Scientist: What kind of surface does this minibinder cover on its target, 3-isopropylmalate dehydratase?

The target sequence is: MSELKENIIRGEVYVLTDNIDTDQILSAEYLKINPSTPEGYAQLASLAMCGLPEGSLPFIDENKGKAKYPIIVAGQNFGCGSSREHAVAALGASGVKVVLAQSYARIFFRNCVSTGELLPIAAQARLCDKLVTGDCIEIDVENQTVTLLKQGEKYQTDPIGELANIVTAGGLFSYARATGRIK

The 64-residue starting binder is: SVPEYVRRSRAIVRRDGRGQERFLALAFLADLADANREGDEAGMQLALEQFLIMFEIIQEAANQ

The predicted pose of the binder on its target:
């Protein structure tokens, strides 16, 4: 993970494809873990992406119980399947800062923003076909670009507006308190 | 009534909201409608609180 400037996120990517569902992100057998406790949150961190097919490259650094990668790159429909707040919590707890995908399931996108666990960025270009796990990219949230550092190529990301500030504040209610909208 | 509130609120959000802020506000209105159909009072309260925060953001942006 590299040091970040304001609105700049740089790091190594874990590359996935289309239709990464919530079972692949966090198996249903772990839904009993309480993400609201420090112990449950830490336990979920080590379980992020536990449902990936056998033979997938390791996502978790077993020594640290955390993700090896701050950025996931995927294709269409990331977070599909059942509504699963635990999946978003597992990814955030593991240290993922951003998912960069062509599109998101509505409920997964909403859960990312409302909880502030990670930033769900969309790009029309199919970046998962242009990157391999371990490549480094730089995302400029304010200028809405992503740079593939090895290739030297730059792509546009979709506007995210105020939602980036909501995620940075730690979720919708944290944002509302910080901006004086609620107590 | 909740269905009437959702219909009126949806119309305003579609008129005044933009981009991902509009998308998120509409998602919370859908949650409110779903919770109402299921008789989930806690879910209704949560969805309404979330919607009102987004609605304020949208209204402020529309007045800029």
């Amino acid at each position: 993970m590299s040091e970040l400037k304001e609105n700049i996120i740089r790091g190594e990517v874990y590359v996935l494809t289309d239709n990464i569902d919530t079972d692949q992100i966090l198996s249903a057998e772990y839904l009993k873990i309480n993400p609201s406790t420090p112990e449950g949150y830490a336990q979920l961190a080590s379980l992020a992406m536990c449902g990936l097919p056998e033979g997938s490259l390791p996502f978790i650094d077993e020594n640290k119980g955390k993700a090896k990668y701050p950025i996931i790159v995927a294709g269409q429909n990331f977070g599909c399947g059942s509504s699963r707040e635990h999946a978003v919590a597992a990814l955030g707890a593991s240290g993922v800062k951003v998912v960069l995908a062509q599109s998101y399931a509505r409920i997964f996108f909403r859960n990312c923003v409302s909880t502030g666990e990670l930033l769900p960025i969309a790009a029309q270009a199919r970046l998962c076909d242009k990157l391999v796990t371990g490549d480094c990219i730089e995302i400029d949230v304010e200028n809405q670009t992503v740079t593939l550092l090895k290739q030297g190529e730059k792509y546009q990301t979709d506007p995210i507006g105020e939602l980036a500030n909501i995620v940075t504040a730690g979720g919708l209610f944290s944002y509302a308190r910080a901006t004086g909208r609620i107590k | 009534s909740v269905p009437e509130y959702v219909r009126r609120s949806r119309a305003i959000v579609r008129r005044d909201g933009r981009g991902q802020e509009r998308f998120l506000a509409l998602a919370f209105l859908a949650d409110l409608a779903d919770a109402n159909r299921e008789g989930d009072e806690a879910g209704m309260q949560l969805a309404l609180e979330q919607f009102l925060i987004m609605f304020e953001i949208i209204q402020e942006a529309a007045n800029q």

Colleague: It covers a mostly helical patch with adjoining loops. The target offers hydrophobic side chains, including F109, V113, L163, L172 and F173, along with the arginines R106, R110 and R181. The binder meets them with its second and third helices. All the structures and outcomes we discuss are computed predictions, with no measurement behind them.

Scientist: Explain what Q20->A does to binding.

Colleague: It enhances predicted binding. The binder's Q20, in helix 2, rests against the target's F109, I160 and L163. Alanine gives up F109 but keeps I160 and L163. A small nonpolar group may suit this hydrophobic spot better than a flexible polar amide, which is costly to remove from water. This variant becomes the best design so far.

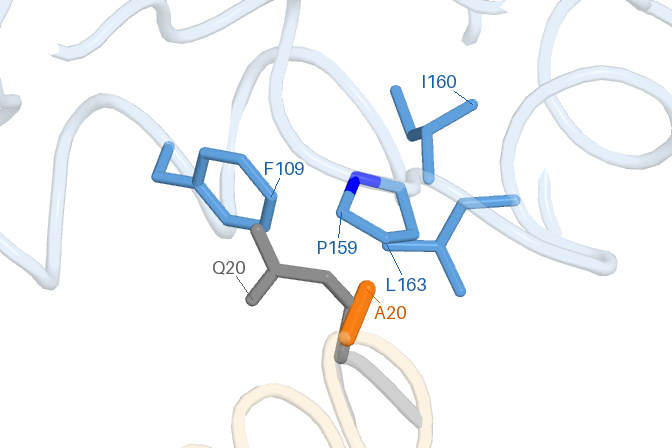
Q20->A beside the target's F109, P159, I160 and L163, with the old side chain in gray, the new one in orange and target residues in blue. These views use one predicted model apiece and draw its polar contacts as dashes; the discussion ignores those that don't recur across predictions.

Scientist: What's the verdict on Q50->M?

Colleague: Unfavourable, with weaker predicted binding. The binder's Q50, in helix 3, lies against the target's L172 and F173. Methionine keeps both and reaches the target's S114, while the binder's A20 gains a backbone hydrogen bond to the target's P159. These added contacts don't explain the decline. Q50 stays.

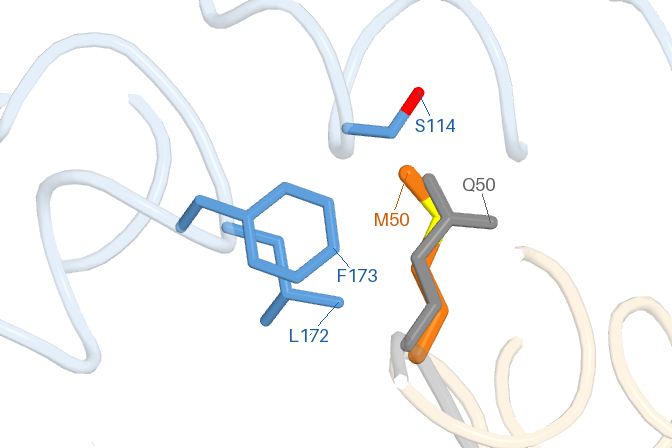
Q50->M with the target's S114, L172 and F173.

Scientist: How does the E56->D variant fare against the best design so far?

Colleague: It fares about equally in the prediction. The binder's E56, in helix 3, forms a salt bridge with R181 in a target loop. Aspartate is one methylene shorter but has the same charge and still makes the bridge, which probably accounts for the tie. E56 is retained.

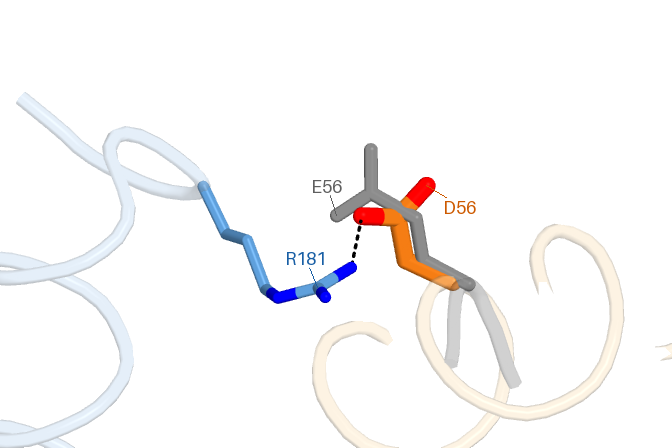
E56->D with the target's R181.

Scientist: Which binds more tightly, the A27->T variant or the best design so far?

Colleague: Neither; their predicted binding looks equivalent. The binder's A27, in helix 2, sits against the target's R106, and threonine touches R110 as well. There seems to be room for a slightly larger side chain, though no evident benefit, so alanine stays.

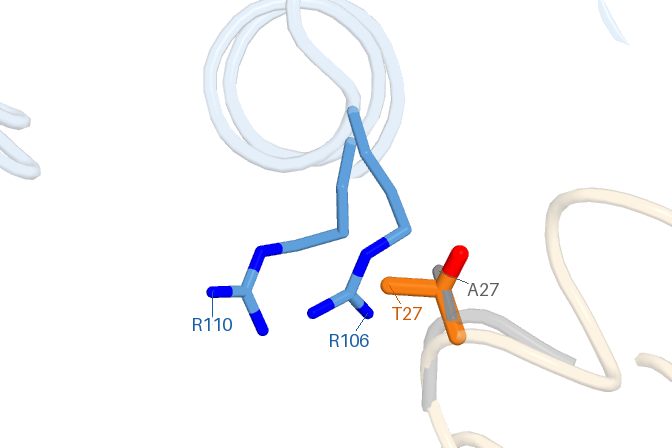
A27->T with the target's R106 and R110.

Scientist: Is the L24->Y variant a better or a poorer binder than the best design so far?

Colleague: It is predicted to be a far poorer one. The binder's L24, in helix 2, nestles among the target's R110, V113 and L163. With tyrosine, the binder can't be placed reliably on the target, so there are no new contacts to interpret. A rigid ring with a polar hydroxyl plausibly fits badly in a space that suits leucine. L24 stays.

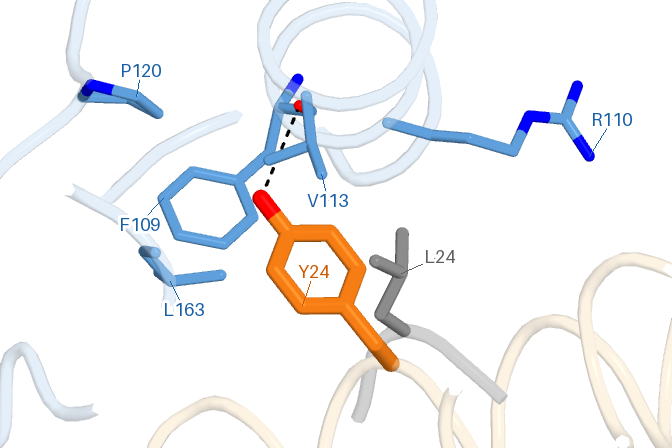
L24->Y with the target's F109, R110, V113, P120 and L163.

Scientist: Suppose I53->V were present. Would binding change?

Colleague: Yes, it is expected to weaken. In the best design so far, I53 in helix 3 touches the target's L172, F173, A176 and I182. Valine has the same branching but one carbon fewer, and it loses F173 and I182. It probably leaves this hydrophobic patch underfilled, and I53 is kept.

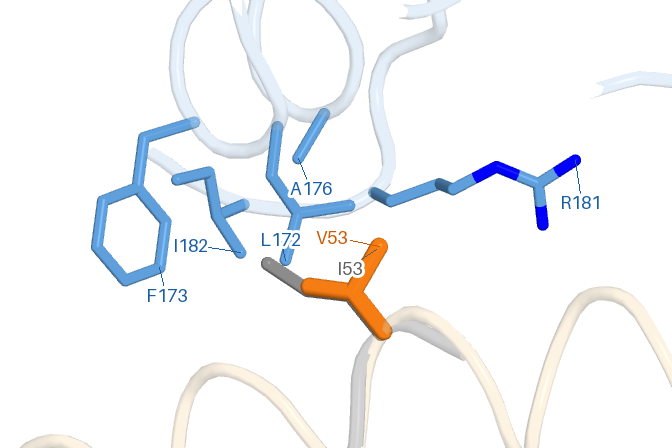
I53->V with the target's L172, F173, A176, R181 and I182.

Scientist: What does F28->V do to binding?

Colleague: It greatly impairs predicted binding. The binder's F28, in helix 2, spans the target's R110 and L172, whereas valine reaches only R110. An aromatic ring offers a broad face to both arginine and leucine, and losing that coverage is the likely cost. F28 stays.

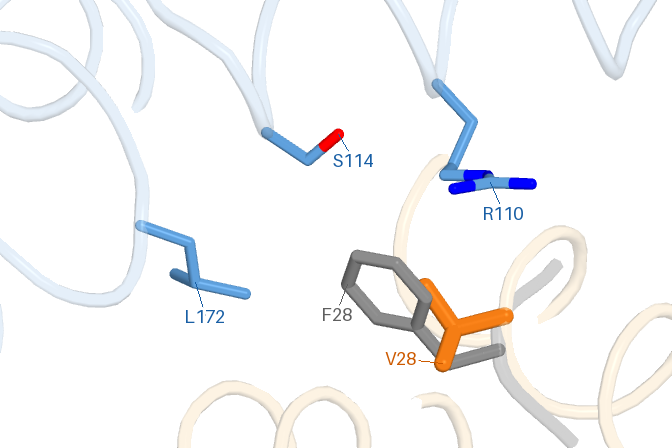
F28->V with the target's R110, S114 and L172.

Scientist: What's the verdict on L24->W?

Colleague: Very unfavourable, with much weaker computed binding. Leucine's contacts with the target's R110, V113 and L163 give way to a complex too uncertain to read. Tryptophan and tyrosine both fare badly here, which suggests that aromatic bulk is the problem, more than tyrosine's hydroxyl. The binder keeps L24.

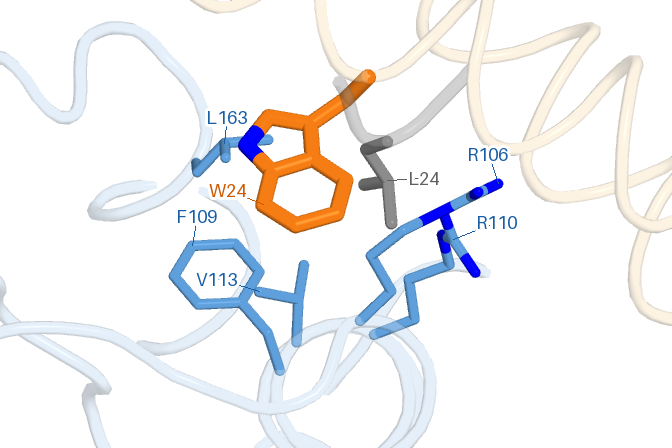
L24->W with the target's R106, F109, R110, V113 and L163.

Scientist: How does the A27->Y variant compare with the best design so far?

Colleague: It fares far worse in the prediction. Alanine sits against the target's R106, but tyrosine only grazes R106 and R110. Along the same helix, the binder's A20 loses the target's I160, and the binder's E21 and L24 both lose the target's L163. Since threonine is tolerated, the much larger ring may be nudging helix 2 out of place. A27 stays.

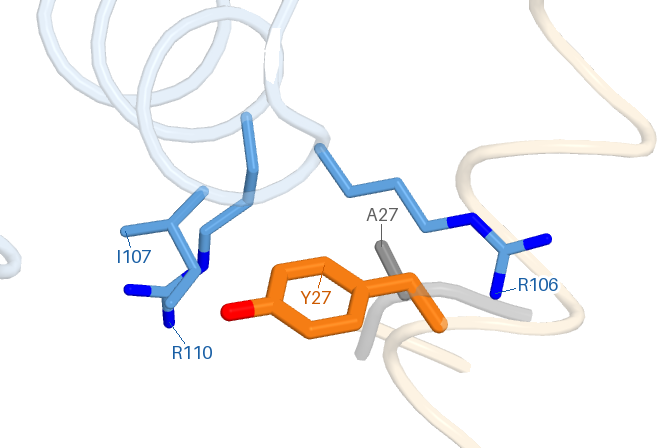
A27->Y with the target's R106, I107 and R110.

Scientist: Compare the A30->D variant with the best design so far. Which binds more tightly?

Colleague: The A30->D variant is predicted to. The binder's A30, in helix 2, hardly reaches the target's R106. Aspartate lies against that arginine and forms a salt bridge with it, so charge pairing is the likely gain. The backbone hydrogen bond between the binder's A20 and the target's P159 also appears, although Q50->M shows that this bond doesn't guarantee an improvement. D30 joins A20 in the best design so far.

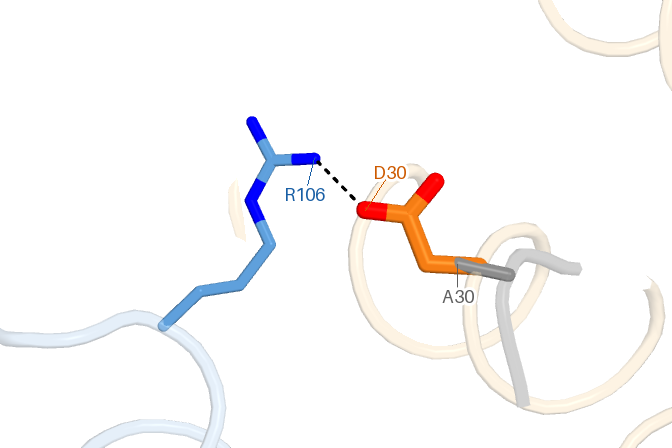
A30->D with the target's R106.

Scientist: With D30 in place, is the E56->D variant a better or a poorer binder?

Colleague: Neither, it is predicted to be equivalent. Both acids form the salt bridge with the target's R181. The binder's I57 also comes into contact with R181, without a clear benefit. Side-chain length again seems to matter little between these acids, and E56 stays.

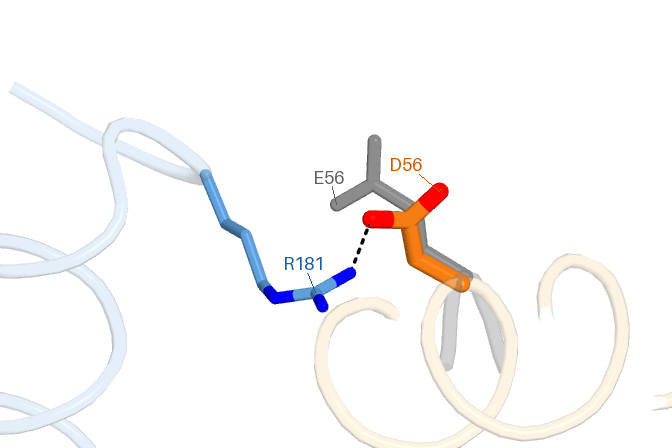
E56->D beside the target's R181.

Scientist: Suppose the binder carried I53->L. How would it bind?

Colleague: More weakly, according to the prediction. Leucine keeps the target's L172, F173 and A176 but loses I182, and a new contact between the binder's M54 and the target's L172 doesn't compensate. Leucine is the same size as isoleucine, so shape appears to matter. Valine loses I182 too, suggesting that reaching this loop residue is part of isoleucine's advantage. I53 stays.

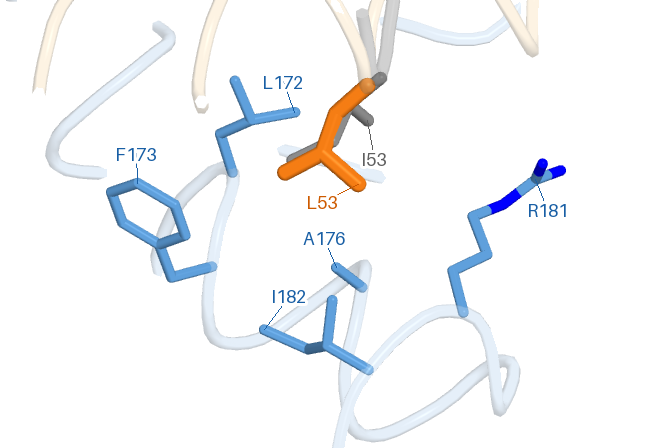
I53->L with the target's L172, F173, A176, R181 and I182.

Scientist: Explain what the substitution I57->Y does.

Colleague: It severely impairs modelled binding. The binder's I57, in helix 3, rests on the target's E162 and Y175. Tyrosine keeps E162 but trades Y175 for R181. Elsewhere, the binder's E21 gains packing against the target's E162, and the binder's M54 against the target's I166 and L172. However, the binder's A20 loses its hydrogen bond to the target's P159 and its contact with I160, and the binder's L24 parts from the target's L163. The ring seems to shift the interface at the expense of helix 2. I57 is kept.

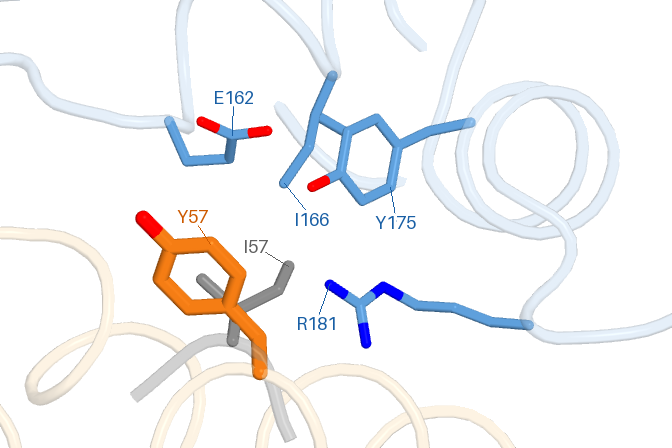
I57->Y with the target's E162, I166, Y175 and R181.

Scientist: And the verdict on E56->K?

Colleague: Unfavourable: predicted binding weakens. Glutamate's salt bridge with the target's R181 disappears, and lysine only brushes that arginine. The like charges probably repel. Taken with the neutral result for aspartate, this points to negative charge as the useful property here. E56 stays.

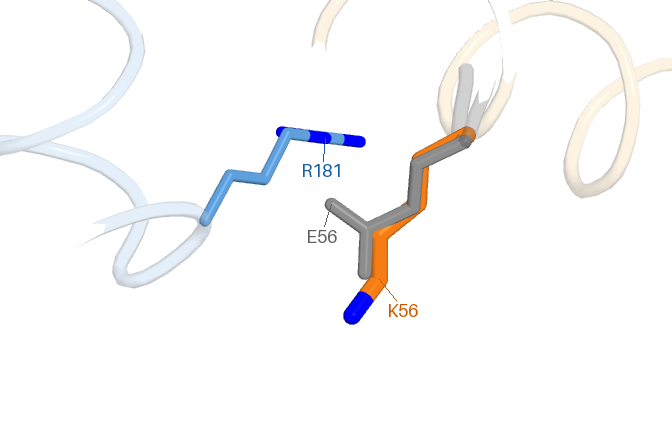
E56->K with the target's R181.

Scientist: How does the I57->D variant fare against the best design so far?

Colleague: It is predicted to fare far worse. Isoleucine touches the target's E162 and Y175, while the aspartate variant yields no trustworthy bound arrangement. I can only infer that removing hydrophobic surface and putting an acid near E162 are both costly. The binder keeps I57.

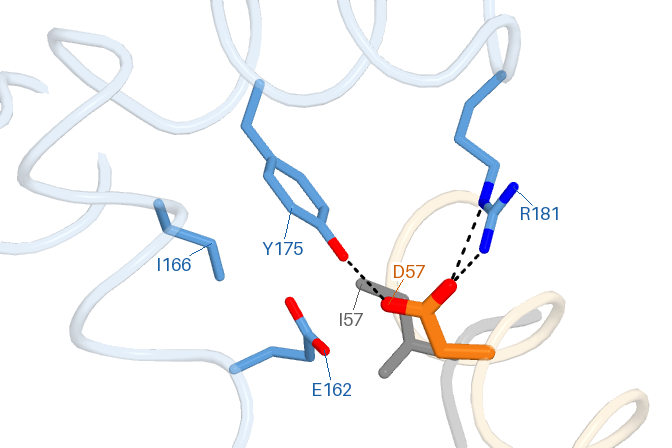
I57->D with the target's E162, I166, Y175 and R181.

Scientist: Now that D30 is present, which binds more tightly, the A27->Y variant or the best design so far?

Colleague: The best design so far, by a wide predicted margin. Where alanine touches only the target's R106, tyrosine now lies against R106, I107 and R110, and the binder's A20 gains the target's F109. Yet A20 loses its hydrogen bond to the target's P159 and its contact with I160, and the binder's L24 loses the target's L163. The losses at I160 and L163 occur in both A27->Y variants and in I57->Y, suggesting that local gains can't make up for unseating this part of helix 2. A27 stays.

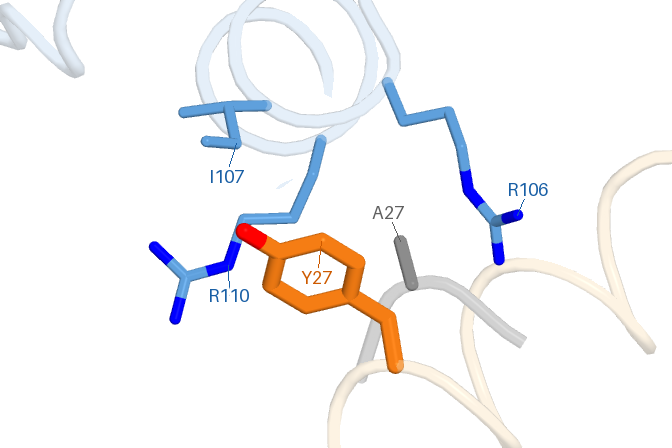
A27->Y beside the target's R106, I107 and R110.

Scientist: Which design is best overall?

Colleague: The one carrying Q20->A and A30->D. It is predicted to bind far better than the starting design, and its interface is modelled with confidence.

Its sequence is: SVPEYVRRSRAIVRRDGRGAERFLALAFLDDLADANREGDEAGMQLALEQFLIMFEIIQEAANQ

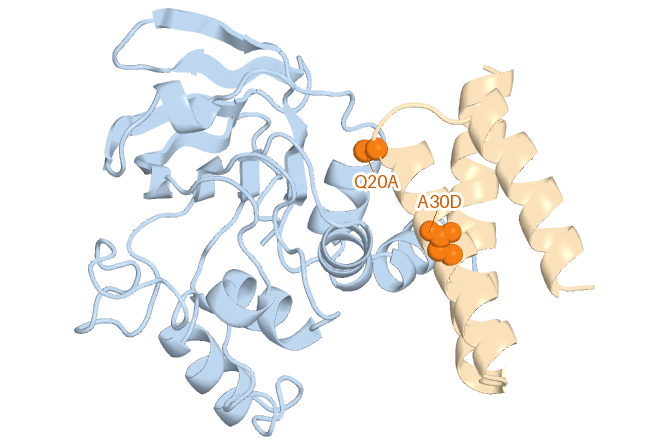
The whole final complex, with the target in pale blue, the binder in pale orange and the side chains from Q20->A and A30->D as orange spheres.

Scientist: So what does this target want from a binder?

Colleague: The predictions favor closely fitted hydrophobic side chains, with acids facing the target's arginines. On binder helix 2, that means a small A20 against the target's I160 and L163, an aliphatic L24 against V113 and L163, and an aromatic F28 across R110 and L172. Binder position 27 does best small, as alanine or threonine. On helix 3, isoleucine is preferred at 53 and 57 among the residues tried, and glutamine beats methionine at 50.

For charge, they favor the binder's D30 opposite the target's R106, and either acid at binder position 56 opposite R181. The binder's D31 and E60 also form salt bridges, with the target's R110 and R181 respectively, though no variant tests them.

They disfavor large rings at binder positions 24, 27 and 57, valine at 28, a shorter or differently branched side chain at 53, a positive charge at 56 and aspartate at 57. Extra contacts alone are a poor guide to predicted binding, especially when they cost helix 2 its hold on the target's I160 and L163.